# Designing a minibinder for an alpha-L-fucosidase C-terminal domain-containing protein

How can a small helical protein cover a greasy surface while satisfying the polar groups around it? This Bacteroidales target, an alpha-L-fucosidase C-terminal domain-containing protein, offers helices bearing leucine, isoleucine and tryptophan beside strands and loops bearing tyrosine and glutamate. Burying carbon is generally favorable, but any polar atom stripped of water needs a new partner.

Every structure and binding outcome here is a computed prediction, not a measurement.

Target sequence: MPEYEQYPLLQLGEWLVTNGEAIYETRPWSVQQEGDAYFTAKGDYLYAIFLEWQGEEFRLKAIKPAEGSKITMLGVPGDLKWNWSESEGLTITYPRPKARPTSCSYAWSFKIKIK

Starting binder, 94 residues: NEEEEEELSEEEIDEQFEYLFPILFKIIEKILKEFGLKNISEIKDEIKKELKKLYKKVVKKKDKDEGLKEFIKNAGYIVGKVVRKFLKKKKKKQ

Each mutant is compared with the parent sequence, the best design so far. Substitutions are always in the binder.

## Mutant 1

Problem: Binder Tyr55, in helix 2, rests against target Tyr24 and hydrogen-bonds to the backbone of target Glu25. Would Tyr55→Arg hurt predicted binding?

Solution: Yes, it is predicted to hurt badly. Arg55 finds no stable partner, and the binder shifts on the target. A flexible, charged chain probably cannot replace the ring that braces this loop.

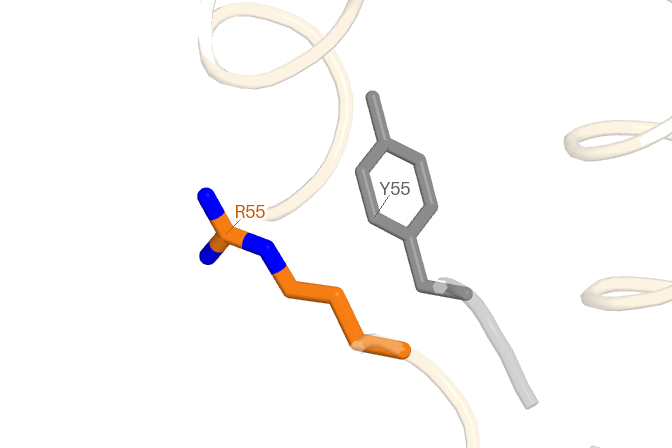
Tyr55→Arg, with the old binder overlaid on the new pose and no target residue near enough to draw; close-ups show old side chains gray, new ones orange and target residues blue. Each close-up shows one of several predicted models, with close polar atoms joined by dashes; the text follows the consensus of the predictions, so the two can differ.

## Mutant 2

Problem: Binder Gly67, in helix 3, only grazes target Tyr24. Is Gly67→Asp predicted to be the better binder?

Solution: No, it is predicted to be worse. Asp67 meets Tyr24 and hydrogen-bonds to it, while binder Arg84 loses its salt bridge to target Glu5. Desolvating a carboxylate may cost more than the new bond returns.

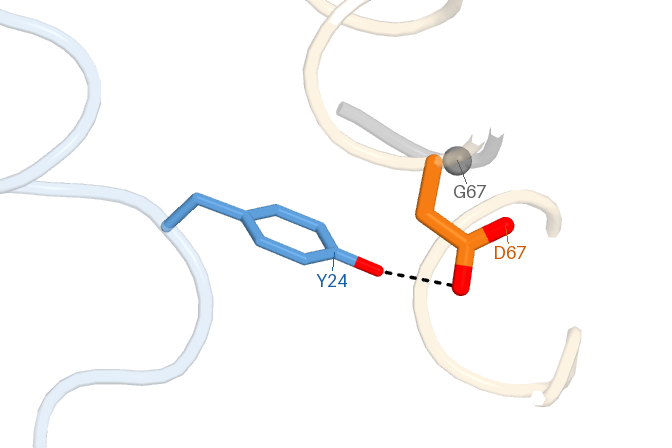
Gly67→Asp with target Tyr24.

## Mutant 3

Problem: Binder Leu20, in helix 1, lies against target Ile23. How does Leu20→His fare?

Solution: It fares worse in the prediction. His20 keeps that contact and adds hydrogen bonds to target Thr26 and the Ile23 backbone, but binder Arg84 again loses its salt bridge. The local contacts do not explain the decline.

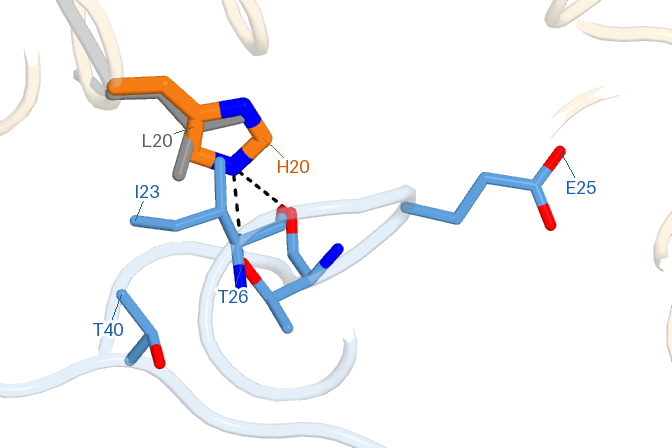
Leu20→His with target Ile23, Glu25, Thr26 and Thr40.

## Mutant 4

Problem: Binder Lys26 touches target Tyr38 and Leu51, binder Val59 touches target Tyr24 and Glu25, and binder Tyr77 touches target Leu9. Assume Lys26→Met + Val59→Arg + Tyr77→Phe is introduced. Is binding predicted to drop?

Solution: No, it is predicted to stay level. All three positions keep their partners, and Arg59 adds a salt bridge to Glu25. Exposed ion pairs often bring little, though opposing effects could also cancel here.

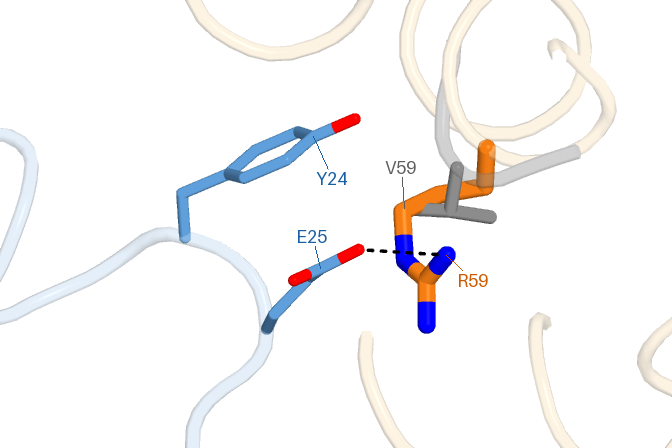
Val59→Arg with target Tyr24 and Glu25.

## Mutant 5

Problem: Binder Tyr19 contacts target Pro28, Gln32, Phe39 and Thr40 and hydrogen-bonds to the target's Trp29 and Phe39 backbone. Binder Ile27 meets target Trp15 and Ala107, while binder Lys93 has no lasting partner. Would Tyr19→Phe + Ile27→Val + Lys93→Glu hurt?

Solution: No, the predictions show no real effect. Phe19 gives up the hydrogen bonds and settles against target Thr26, Arg27, Pro28 and Thr40. Val27 retains Trp15, and Glu93 remains free. The surviving nonpolar contacts apparently suffice.

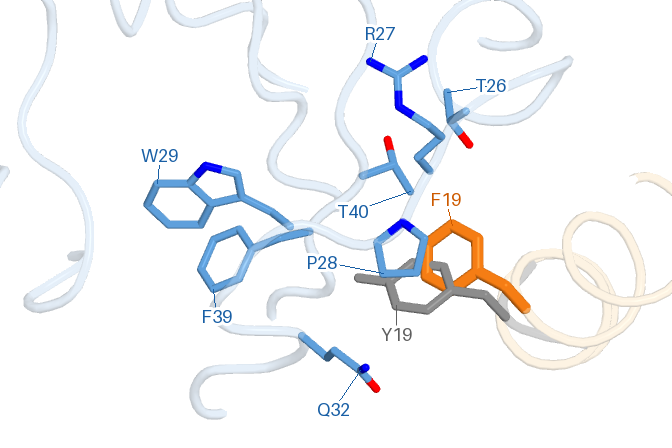
Tyr19→Phe with target Thr26, Arg27, Pro28, Trp29, Gln32, Phe39 and Thr40.

## Mutant 6

Problem: Binder Glu3, in a loop, makes no persistent target contact. Is Glu3→Asp predicted to bind better?

Solution: No, it is predicted to be comparable. Asp3 also stays off the target, so shortening this acid probably matters little.

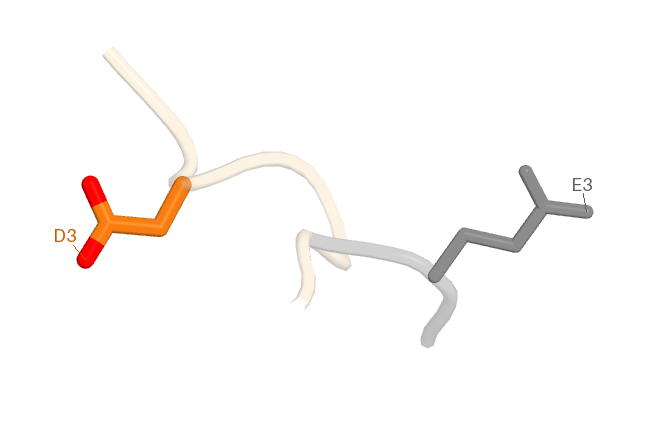
Glu3→Asp, with the old binder overlaid on the new pose and no target residue near enough to draw.

## Mutant 7

Problem: Binder Ile27 sits against target Trp15 and Ala107, binder Ile28 meets target Leu12, and binder Arg84 pairs with target Glu5. How does Ile27→Gln + Ile28→Met + Arg84→Lys fare?

Solution: It is predicted to fare far worse. Gln27 keeps the same neighbors, Met28 scarcely reaches Leu12, and Lys84 forms no salt bridge. An amide on a nonpolar patch is a plausible liability, but no substitution can be blamed alone.

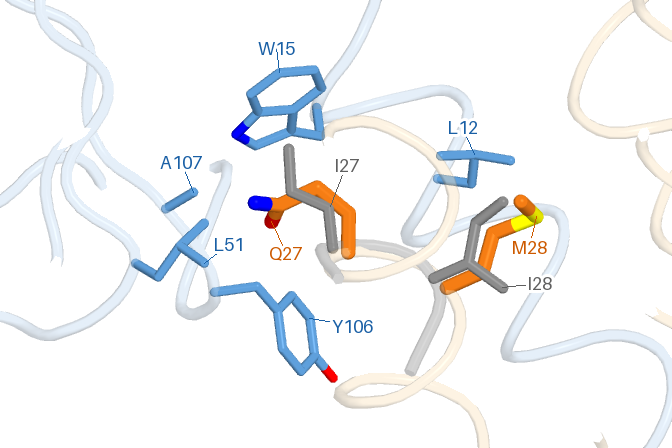
Ile27→Gln + Ile28→Met with target Leu12, Trp15, Leu51, Tyr106 and Ala107.

## Mutant 8

Problem: Binder Lys64, in helix 3, brushes target Tyr24 and Glu25. With Lys64→Arg, is binding predicted to drop?

Solution: No, it is predicted to hold steady. Arg64 forms a salt bridge with Glu25. As in mutant 4, water probably competes well for this acid.

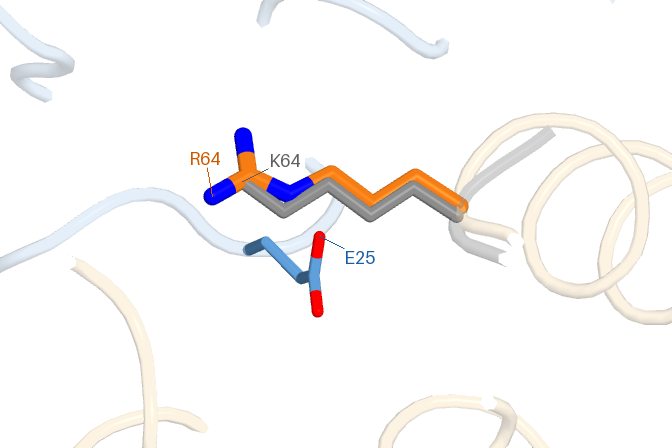
Lys64→Arg with target Glu25.

## Mutant 9

Problem: Binder Ile23, in helix 1, leans on target Tyr38. Would Ile23→Phe hurt?

Solution: Yes, it is predicted to hurt, even though Phe23 keeps Tyr38 and also reaches target Ile23, Thr40 and Ile49. The contacts give no clear cause; the rigid ring may crowd this spot.

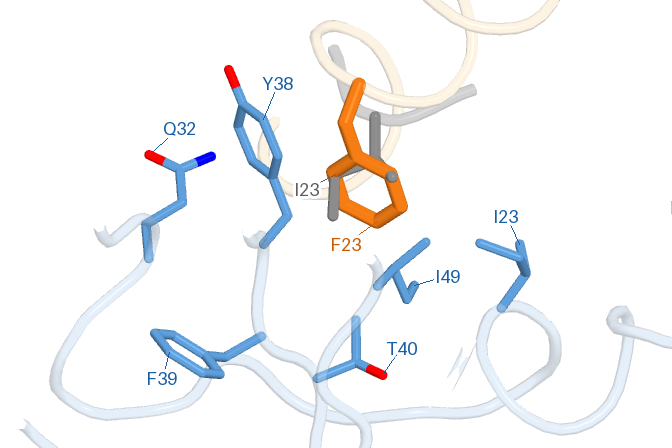
Binder Ile23→Phe with target Ile23, Gln32, Tyr38, Phe39, Thr40 and Ile49.

## Mutant 10

Problem: Binder Val59, in helix 2, contacts target Tyr24 and Glu25. Is Val59→Ile predicted to be the better binder?

Solution: No, the two are predicted to be comparable. Ile59 has the same partners. Arginine also fits here in mutant 4, suggesting a permissive position.

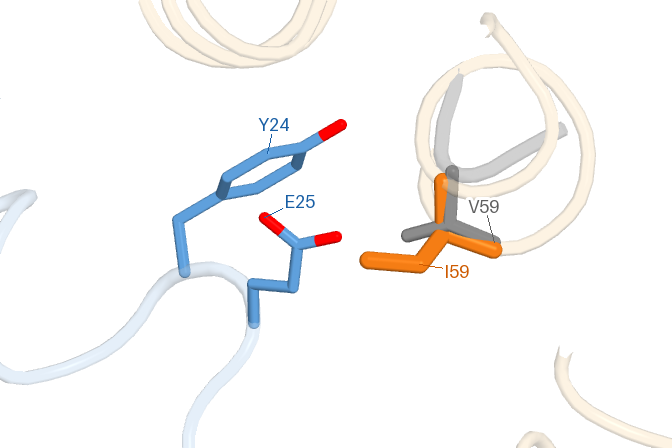
Val59→Ile with target Tyr24 and Glu25.

## Mutant 11

Problem: Binder Leu68, in helix 3, touches target Tyr24. How does Leu68→Phe fare?

Solution: It fares better in the prediction and becomes the parent sequence. Phe68 keeps Tyr24 and extends over target Gly20. Glycine has no side chain, so it likely leaves a hollow on the helix that a flat ring can cover.

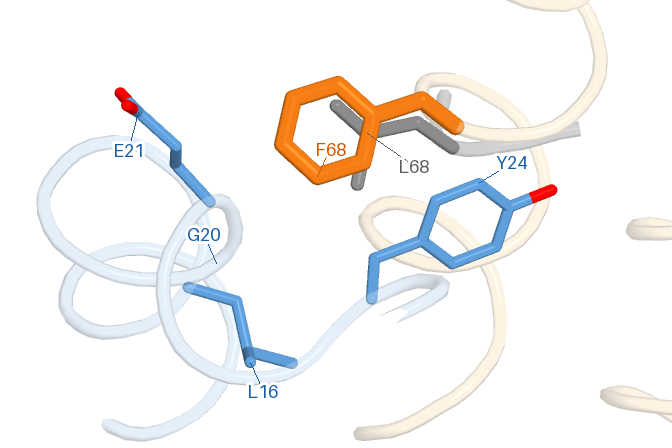
Leu68→Phe with target Leu16, Gly20, Glu21 and Tyr24.

## Mutant 12

Problem: Binder Tyr19 lies around target Pro28 and Phe39. Binder Ile31 contacts target Pro8, Gln11, Leu12 and Tyr106, and binder Phe71 contacts target Leu16 and Tyr24. Assume Tyr19→Gln + Ile31→Trp + Phe71→Ile is introduced. Is binding predicted to drop?

Solution: Yes, it is predicted to drop sharply. Gln19 retains only Pro28, Ile71 loses steady contact, and Trp31 keeps the old neighbors. Binder Glu34 and Val58 lose hydrogen bonds to target Tyr106 and Tyr24, respectively. Removing the rings at 19 and 71 may be responsible, as may the added bulk at 31.

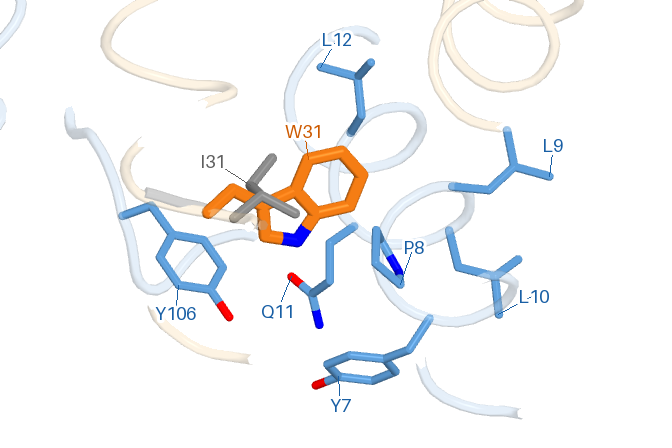
Ile31→Trp with target Pro8, Gln11, Leu12, Tyr106 and neighbors.

## Mutant 13

Problem: Binder Ile31 sits by target Pro8, Gln11, Leu12 and Tyr106. Binder Phe68 covers target Gly20 and Tyr24, and binder Ile72 meets target Leu16 and Val17. Would Ile31→Leu + Phe68→Leu + Ile72→Leu hurt?

Solution: Yes, the predicted damage is large. Leu31 and Leu72 keep their neighbors, but Leu68 gives up Gly20, and binder Glu34 moves from target Tyr106 to Ser105. Undoing mutant 11 probably explains part of the loss. The differently branched side chains at 31 or 72 may add to it.

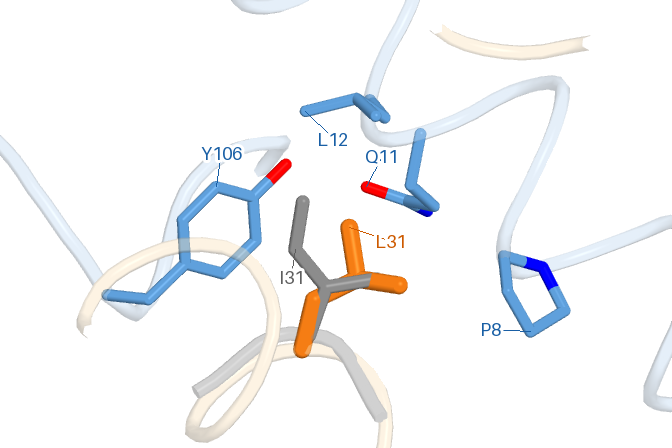
Ile31→Leu with target Pro8, Gln11, Leu12 and Tyr106.

## Mutant 14

Problem: Binder Leu20 touches target Ile23, binder Phe71 touches target Leu16 and Tyr24, and binder Gly76 just skims target Leu9 and Leu12. Is Leu20→Gln + Phe71→Trp + Gly76→Val predicted to bind better?

Solution: Yes, it is predicted to be better, and all three substitutions enter the parent sequence. Trp71 spans target Leu16, Gly20, Ile23 and Tyr24, while Val76 rests on Leu12. Gln20 stays against target Ile23 and hydrogen-bonds to the backbone there and at Thr26.

Fuller nonpolar coverage is a likely benefit, but the credit cannot be divided. His20 makes similar bonds in mutant 3, so those bonds alone are an unlikely explanation.

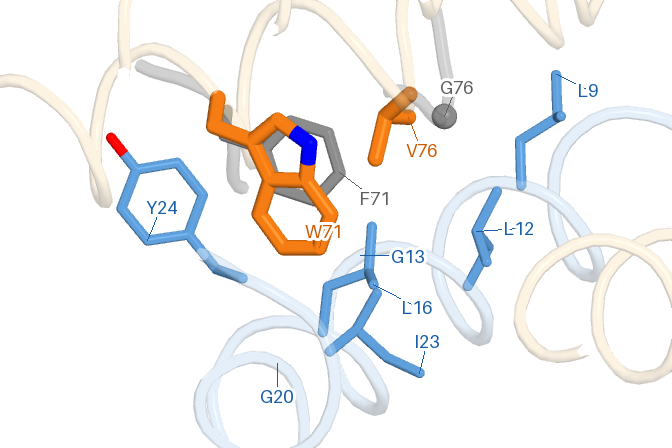
Phe71→Trp + Gly76→Val with target Leu9, Leu12, Gly13, Leu16, Gly20, Ile23 and Tyr24.

## Mutant 15

Problem: Binder Phe68 now lies across target Gly20, Glu21 and Tyr24. How does Phe68→Tyr fare?

Solution: It is predicted to fare about equally. Tyr68 keeps these contacts and hydrogen-bonds to the Glu21 backbone. The shared ring seems to be what counts.

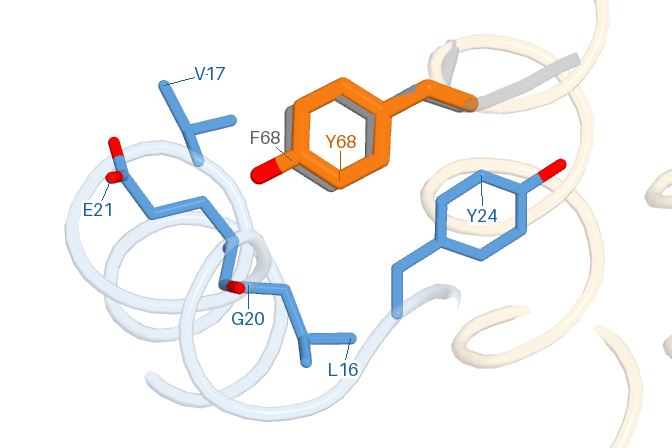
Phe68→Tyr with target Leu16, Val17, Gly20, Glu21 and Tyr24.

## Mutant 16

Problem: Binder Tyr19 still contacts target Pro28, Gln32, Phe39 and Thr40, with hydrogen bonds to the Trp29 and Phe39 backbone. Assume Tyr19→Phe alone is introduced. Is binding predicted to drop?

Solution: No, it is predicted to stay level. As in mutant 5, Phe19 moves against target Thr26, Arg27, Pro28 and Thr40 without hydrogen bonds. The hydroxyl appears dispensable, perhaps because its bonds only repay the cost of burying it.

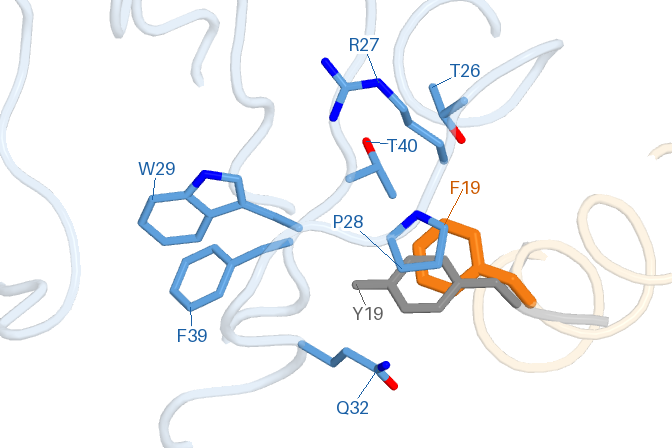
Tyr19→Phe with target Thr26, Arg27, Pro28, Trp29, Gln32, Phe39 and Thr40.

## The resulting design

The best design is mutant 14, carrying Leu20→Gln + Leu68→Phe + Phe71→Trp + Gly76→Val. It is predicted to bind far better than the starting binder, and its interface is modelled with confidence.

Final sequence: NEEEEEELSEEEIDEQFEYQFPILFKIIEKILKEFGLKNISEIKDEIKKELKKLYKKVVKKKDKDEGFKEWIKNAVYIVGKVVRKFLKKKKKKQ

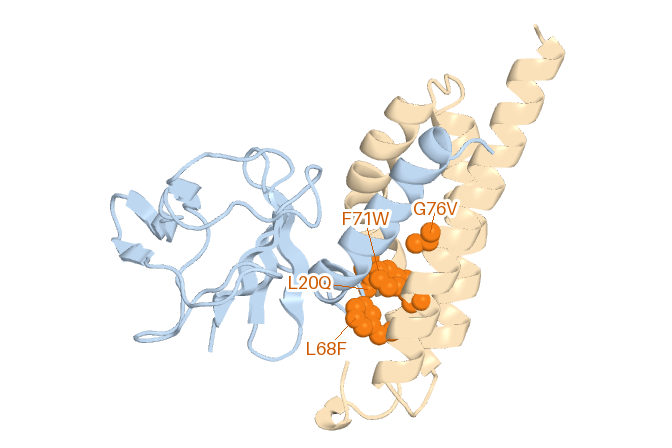
The final complex, with the target pale blue, the binder pale orange and side chains that differ from the start as orange spheres.

## What this target wants

The predictions favor aromatic rings around target Gly20 and Tyr24: tyrosine at binder position 55, phenylalanine or tyrosine at 68, and tryptophan at 71. Binder position 19, beside target Pro28, accepts tyrosine or phenylalanine. Support for Trp71, Val76 and Gln20 comes only as a group.

Elsewhere the predictions favor keeping branched nonpolar side chains at binder positions 23, 27, 28, 31 and 72, although the evidence for all but 23 comes from combined substitutions. Binder Lys30 and Glu34, never varied, supply polar contacts around target Tyr106.

Added salt bridges to target Glu25 bring no predicted gain. The substitutions to avoid in this binder are arginine at 55, aspartate at 67, histidine at 20 and phenylalanine at 23. The last three all add local contacts yet lower predicted binding, so judge a side chain by how well its shape and polarity suit its surroundings.